# Shaping a Helical Minibinder Against a Polyketide Cyclase

A leucine on a helix of the target, a polyketide cyclase, lay at the heart of the binding site, where a broad nonpolar surface met a charged rim. A 68-residue minibinder covered this site with two helices. All structures and binding effects described here came from computation rather than experiment.

Target sequence: MARNEIHVDVPPERVWAVLADGRSYGHWVVGSSEIRDVEPGFPAVGTAFHHKVGIGPLKVADHTSVLESDAPHVLKLKAKARPLGTALVSLELRPQNGGTRVIMVEDAGDKLTQLVFNPLTHLLVRGRNVESLERLKAMAEGRGPSLPDAASS

Starting binder: ELEFDDSDAAARSRQRASMYAELYRSFAQALRNLGGSASPDERIALFFHFLMFSEDLERYYRRYLLRR

A model of the two together, with the target as the first chain:
């Protein structure tokens, strides 16, 4: 599994507000595209956000659903993109020195995904997640990354 | 005196090639472990994983070479 941590200089409720906005994931998650749909009530257990992920001529439908939601401290997600399989992402927000310690764990969600995990691919995942957490920190602290203007459709 | 020596660039290019070689070997091993009974969809999924990790490798390499 890949584990990353970062300190964010705002309370857990402020970090949670970003995580609770399903559109934010297209901006802070490295490799993610703009979110097309967020189900009503996200991030309640069983709700999801939807986007498409494409590599050249190959496009897949991707969605991430909520397995556990204990605001403002725990959010567990299942990222699914057929035929790629699933990834399990756990986010934990702990109060720390007037701010928040964000703990992110990513692990394989099926046997196929497990076949590709090794020391090199763990390193690549951890490197991607460092950048994602840096973006999350910037958003939560009011210093949004260079995001496209998210005017309403 | 001006120094435009890119000797570190050559070393980094060799490191990139080494990482790609390891990634290719890893993909080949995953295909062998999947076995002959695997569906076409499962084989396509492994190929997609290889493509995604190739992009991650390039992102990791750029981040490592650039200051940010």
């Amino acid at each position: 599994m890949a584990r990353n941590e970062i300190h964010v200089d705002v309370p857990p409720e402020r970090v949670w507000a970003v995580l609770a906005d399903g559109r934010s994931y297209g901006h802070w998650v490295v490799g993610s595209s703009e979110i097309r749909d967020v189900e009503p009530g996200f991030p309640a257990v069983g709700t999801a956000f939807h986007h498409k992920v494409g590599i050249g001529p190959l496009k897949v439908a991707d969605h991430t659903s909520v397995l556990e939601s204990d605001a403002p401290h725990v959010l567990k997600l299942k990222a699914k993109a057929r035929p790629l399989g699933t990834a399990l992402v756990s986010l934990e927000l702990r109060p720390q020195n007037g701010g928040t310690r964000v703990i992110m764990v990513e692990d394989a969600g099926d046997k196929l995904t497990q076949l590709v995990f090794n020391p090199l691919t763990h390193l690549l995942v951890r490197g991607r997640n460092v950048e994602s957490l840096e973006r999350l920190k910037a958003m939560a602290e009011g210093r949004g990354p260079s995001l496209p203007d998210a005017a309403s459709s | 005196e001006l120094e435009f020596d890119d000797s570190d660039a050559a070393a980094r290019s060799r490191q990139r090639a080494s990482m790609y070689a390891e990634l290719y070997r890893s993909f080949a091993q995953a295909l062998r472990n999947l076995g002959g009974s695997a569906s076409p969809d499962e084989r396509i999924a492994l190929f997609f994983h290889f493509l995604m990790f190739s992009e991650d490798l390039e992102r990791y390499y750029r981040r490592y070479l650039l200051r940010r």

That leucine, target L124, was enclosed by F53, D56, L57 and Y60 of the binder's helix 2, which ran from target P83 to the charged R128 and E131. Binder helix 1 lay along target L115, N118 and L120. Each step mutated the current lead, the best binder so far, beginning with the starting design.

## 1. M19→I and L34→I

The helix 1 mutations M19→I and L34→I lowered predicted affinity. I19 settled against target L120, which methionine had only grazed, and I34 reached target L112 while keeping L115. However, binder Y60 lost its packing against target L124, which may have outweighed these gains.

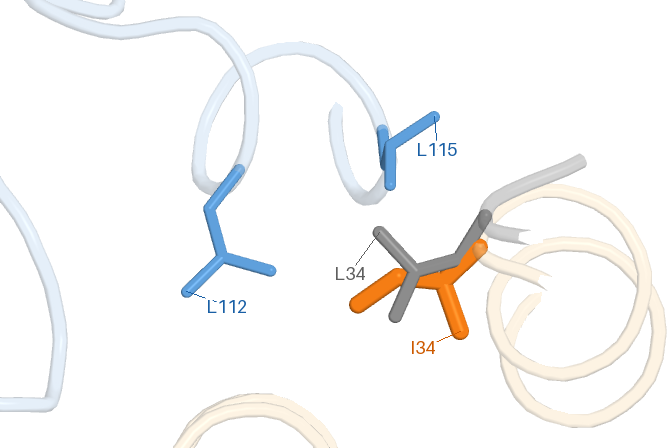
L34→I beside target L112 and L115, with the old side chain gray, the new one orange and target residues blue. Each close-up shows one of several predicted models, with close polar atoms joined by dashes; the text follows the consensus of the predictions, so the two can differ.

## 2. A45→I and Y60→E

With A45→I and Y60→E in helix 2, the binder underperformed in silico. I45 extended its reach from target P83 to L84 and L112, but E60 gave up the tyrosine's packing against target L123 and L124. Salt bridges from binder R59 and R63 to target E131 and E134, respectively, also broke, suggesting that the added acid disturbed the rim.

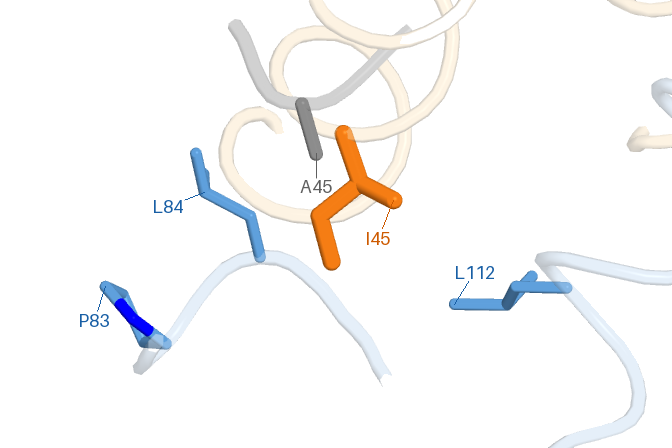
A45→I beside target P83, L84 and L112.

## 3. L23→R and L57→F

Together, L23→R and L57→F were expected to hurt binding severely. The original leucines had rested against target L120 and L124, respectively, whereas the variant could not be placed reliably. Burying a charge beside a leucine was a plausible cause, although this step could not separate the mutations.

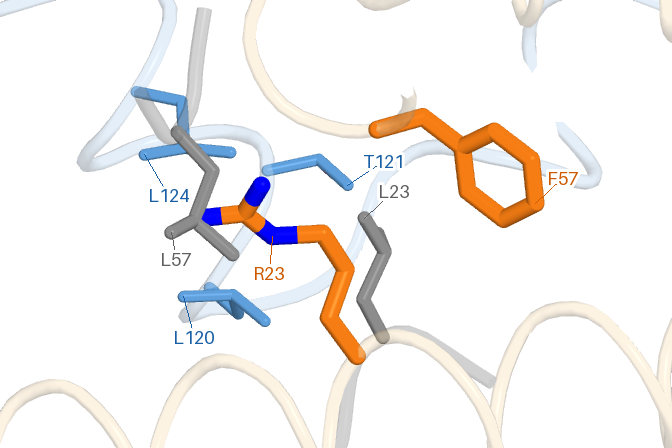
L23→R and L57→F laid onto the earlier pose, near target L120, T121 and L124.

## 4. A30→T and R63→I

Predicted affinity was lower with A30→T and R63→I. In helix 1, threonine only brushed target L115, where alanine had packed. In helix 2, uncharged isoleucine could not replace the arginine's salt bridges to target E131 and E134. Either loss could have contributed.

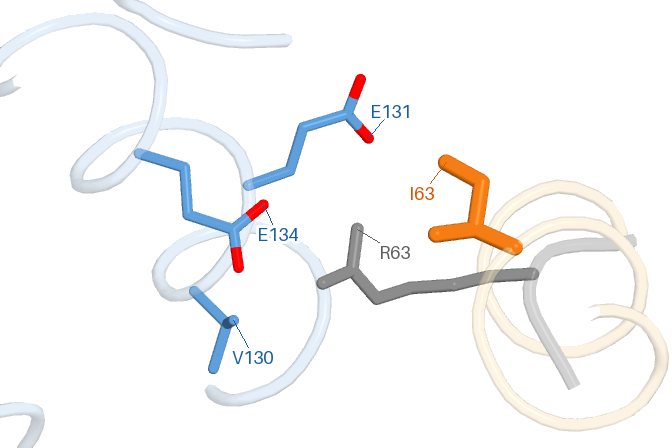
R63→I beside target V130, E131 and E134.

## 5. S26→F and M52→A

S26→F and M52→A left predicted affinity about level, so the current lead was retained. In helix 1, F26 exchanged a hydrogen bond to target N118 for packing across V116, F117, N118 and T121. In helix 2, the short A52 nearly lost touch with target I55. Gain and loss may have cancelled.

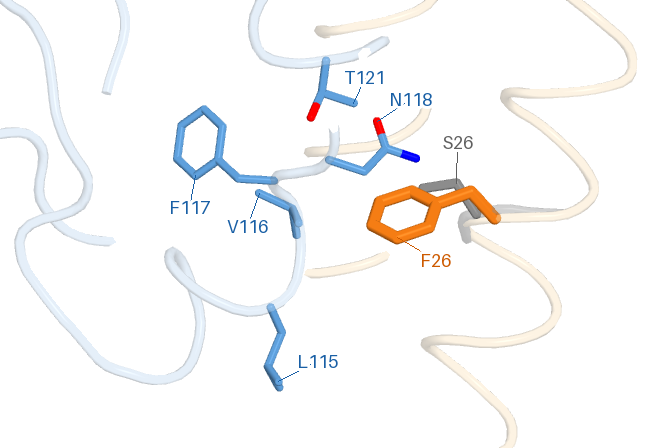
S26→F beside target V116, F117, N118 and T121.

## 6. E22→L and L46→F

The variant carrying E22→L and L46→F underperformed in silico. Binder position 22 still met target L120, while F46 in helix 2 spread from target L112 to L115 and V116. Binder F27 and E42 also gained contacts, though A30 left target L115. This generally richer packing did not explain the decline.

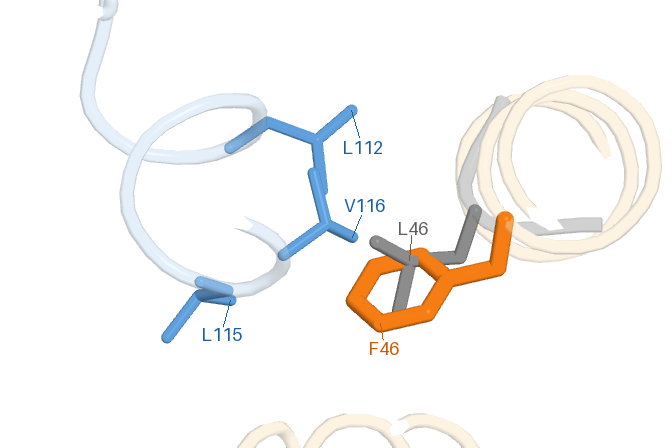
L46→F beside target L112, L115 and V116.

## 7. F48→Y and F53→I

In helix 2, F48→Y and F53→I were expected to hurt. Y48 kept target L58, V60 and L84 but lost P83, and I53 kept target V116 and T121 but lost F117 and L124. Binder L23 and H49 lost packing too, suggesting that the original rings also helped seat other residues.

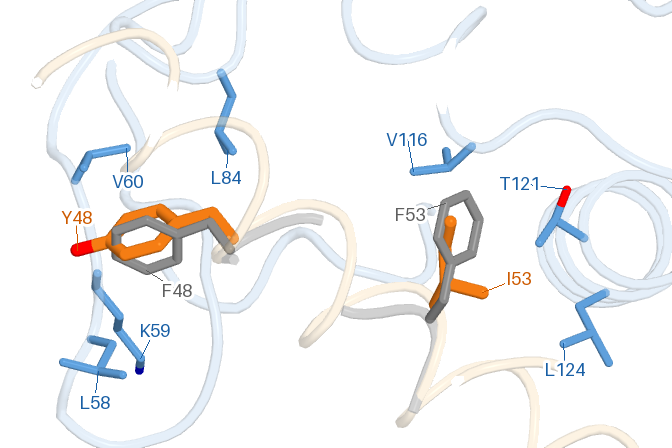
F48→Y and F53→I among target L58, V60, L84, V116, T121 and L124.

## 8. I44→R and F53→L

I44→R with F53→L gave lower predicted affinity. I44 had skimmed target P83, and arginine found no lasting partner. Like isoleucine before it, L53 held target V116 and T121 but missed F117 and L124. Smaller aliphatic side chains apparently could not span this patch, although neither was tested alone.

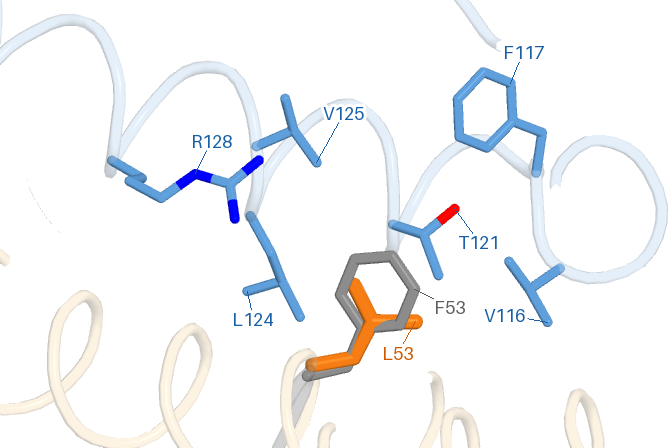
F53→L beside target V116, F117, T121 and L124.

## 9. L23→R and F53→Y

Predicted affinity fell sharply with L23→R and F53→Y. Both original side chains had faced largely nonpolar surface, including target L120 and L124, and no dependable bound arrangement emerged. Suspicion fell on R23, shared with step 3, but the tyrosine hydroxyl may also have been costly to bury.

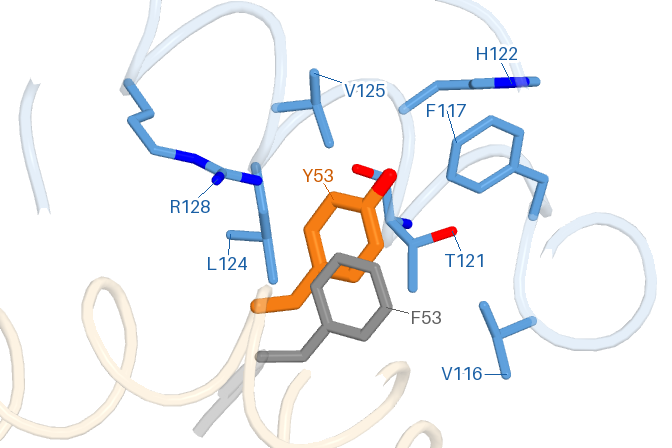
F53→Y laid onto the earlier pose, near target V116, F117, T121 and L124.

## 10. H49→N and R68→K

H49→N and R68→K made little difference in silico. In helix 2, N49 preserved the hydrogen bond to the backbone of target L84 and the contact with V116, although it no longer packed against L84. An amide thus seemed an adequate substitute. The binder's terminal residue had no stable partner in either form, and neither mutation was kept.

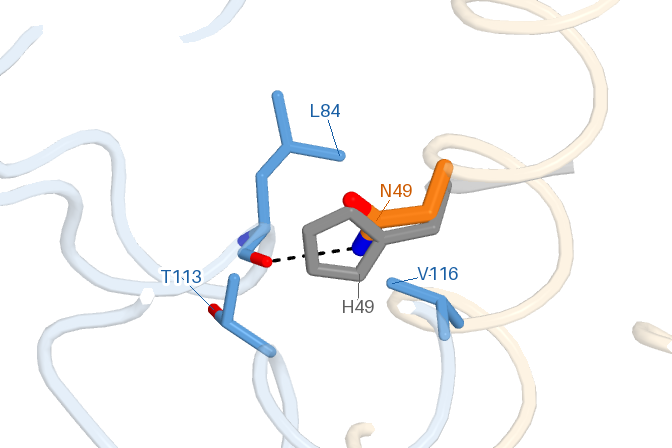
H49→N beside target L84, T113 and V116.

## 11. E22→Q and L23→I

The pair E22→Q and L23→I was expected to hurt binding. Both helix 1 positions still lay against target L120, so the contacts offered no explanation. The lost charge or isoleucine's weaker preference for helices might have mattered.

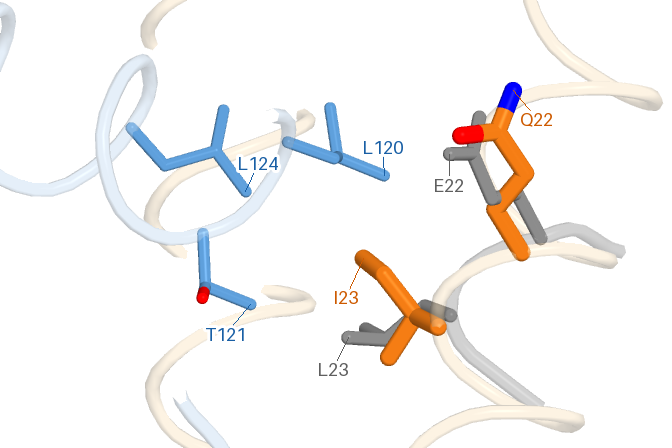
E22→Q and L23→I near target L120, T121 and L124.

## 12. A45→G and D56→M

With A45→G and D56→M in helix 2, the binder outperformed the starting design in silico and became the current lead. M56 surrendered the salt bridge to target R128 but still packed against that residue and L124, and added V125. A flexible nonpolar chain plausibly suited this surface better than aspartate. G45 loosened its contact with target P83, while binder I44, H49 and Y60 gained packing against target P83, T113 and G127, respectively. Neither mutation could be credited alone.

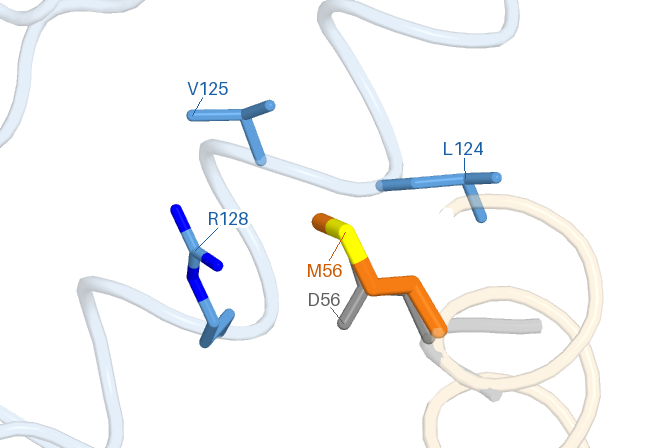
D56→M beside target L124, V125 and R128.

## 13. E55→P and Y60→R

E55→P and Y60→R brought a far lower predicted affinity. E55 had only grazed target I55, whereas Y60 had covered target L123, L124 and G127. The variant had no trustworthy pose. Proline may have disrupted helix 2, and arginine may have been repelled by target R128.

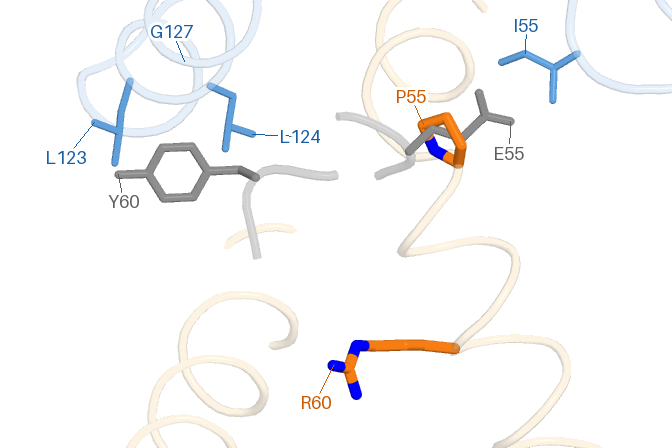
E55→P and Y60→R laid onto the earlier pose, near target I55, L123, L124 and G127.

## 14. A30→S and L57→M

A binder with A30→S and L57→M underperformed the current lead in silico. S30 replaced packing against target L115 with a hydrogen bond to its backbone, and M57 touched target L120 as well as L124. These contacts did not account for the loss, though stripping water from serine or ordering methionine could have carried a cost.

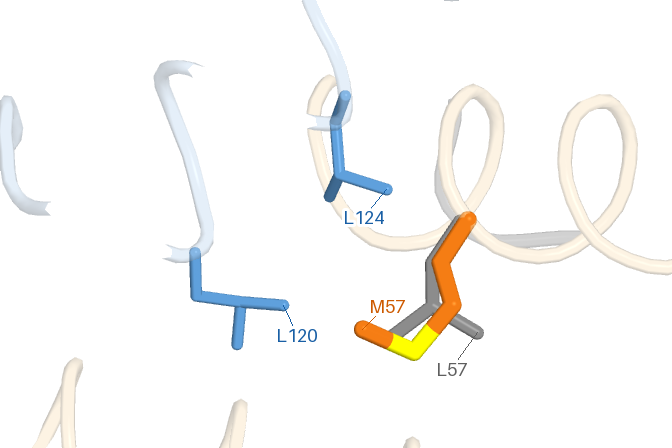
L57→M beside target L120 and L124.

## 15. D41→W and Y64→H

At opposite ends of helix 2, D41→W and Y64→H were together expected to hurt. D41 had brushed target P83, and tryptophan made no steady contact. H64 lost the tyrosine's packing and backbone hydrogen bond at target G127, perhaps because its ring was too short. Binder I44 and F48 also withdrew from target P83 and L58, respectively.

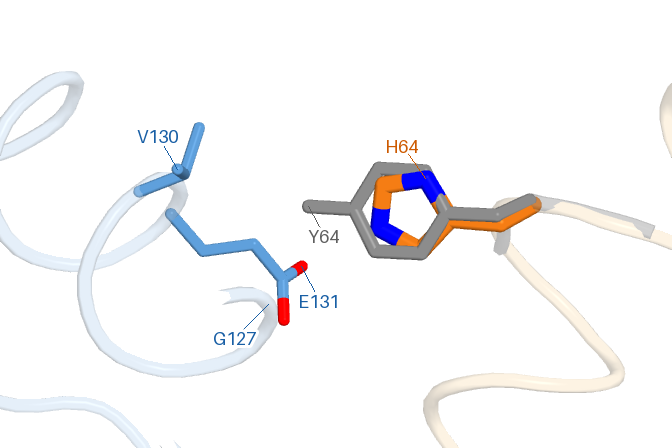
Y64→H beside target G127, V130 and E131.

## 16. L23→E and L46→A

After L23→E and L46→A, predicted affinity was much lower. L23 had packed against target L120, while L46 had only skimmed target L112 and V116. The variant could not be positioned with confidence. Alongside the arginine variants, this suggested that binder position 23 tolerated neither charge.

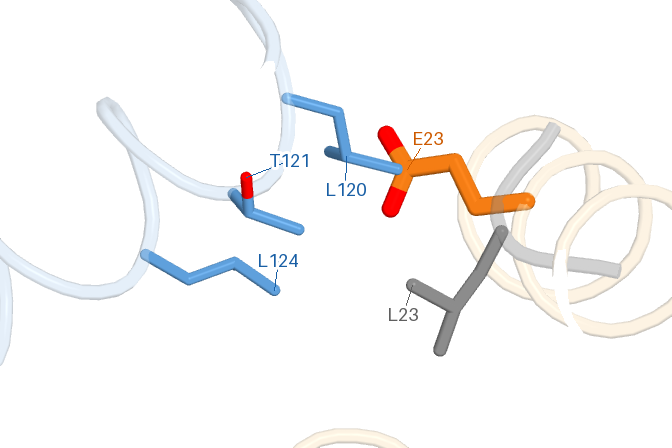
L23→E laid onto the earlier pose, near target L120, T121 and L124.

## 17. S26→H and L57→F

S26→H and L57→F were expected to help, and both entered the current lead. H26 kept the hydrogen bond to target N118, added others to the backbone of L115 and V116, and packed against V116 and N118. Its polar ring seemed to combine what serine and phenylalanine had offered separately. F57 stayed on target L124, and binder Y60 and Y64 gained hydrogen bonds to target E131 and the L123 backbone, respectively. Some packing was lost, including that of binder F53 against target F117. Credit remained shared, but the tolerance of F57 here further implicated R23 in step 3.

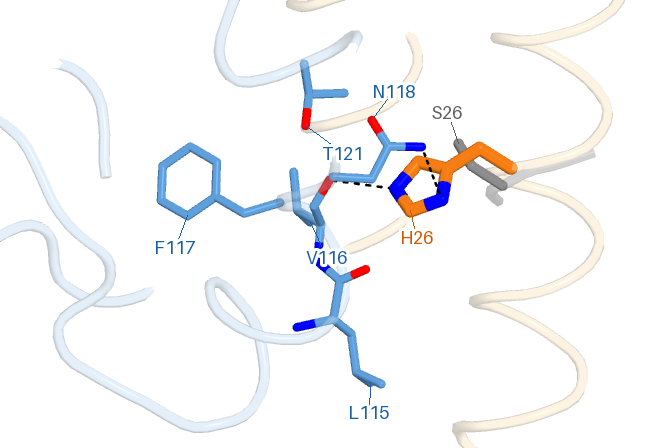
S26→H beside target L115, V116, F117 and N118.

## 18. I44→E and Y60→L

The combination of I44→E and Y60→L underperformed by a wide margin in silico. E44 still met target P83, now placing a charge against a nonpolar ring. L60 packed against target L124 and G127 but lost the tyrosine's contact with R128 and hydrogen bond to E131. Binder H26 and Y64 also lost hydrogen bonds to the target backbone at L115 and L123, suggesting a wider disturbance.

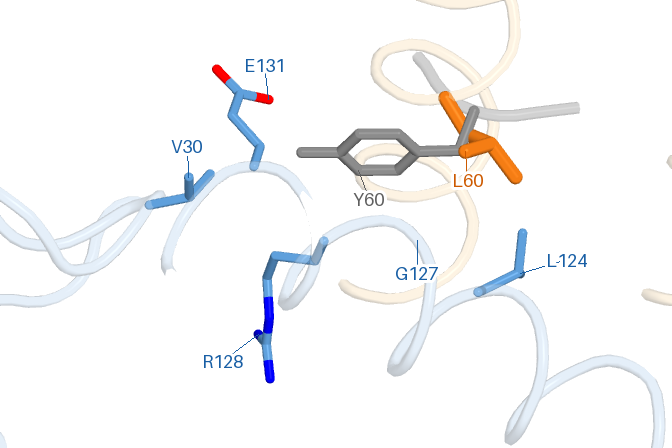
Y60→L beside target L124, G127, R128 and E131.

## The design and its interface

The best design was that of step 17, carrying S26→H, A45→G, D56→M and L57→F. Its predicted affinity was far higher than that of the starting binder, and its interface was modelled with confidence.

Final binder: ELEFDDSDAAARSRQRASMYAELYRHFAQALRNLGGSASPDERIGLFFHFLMFSEMFERYYRRYLLRR

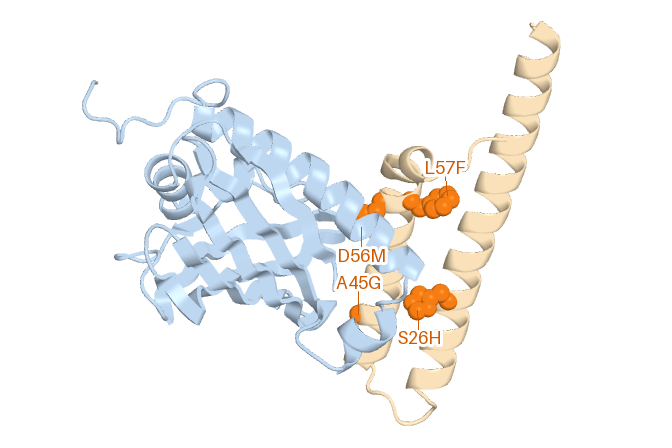
The final complex, with the target pale blue, the binder pale orange and side chains that differ from the start as orange spheres.

Because mutations came in pairs, preferences at single positions remained inferences. The predictions favored a nonpolar core, with binder L23 against target L120, F48 against target P83 and L84, and F53, M56 and F57 around target L124. At the margins they favored rings able to both pack and hydrogen bond: binder H26 near target N118, and Y60 and Y64 near target G127. Binder position 49 accepted histidine or asparagine as a partner for the backbone of target L84, while arginines at binder positions 59 and 63 remained at the charged rim.

The predictions disfavored variants with a charge at binder position 23, smaller aliphatic residues at 53, a replacement for Y60 or Y64, or a proline within helix 2. Extra nonpolar bulk did not reliably raise predicted affinity, even when it added contacts.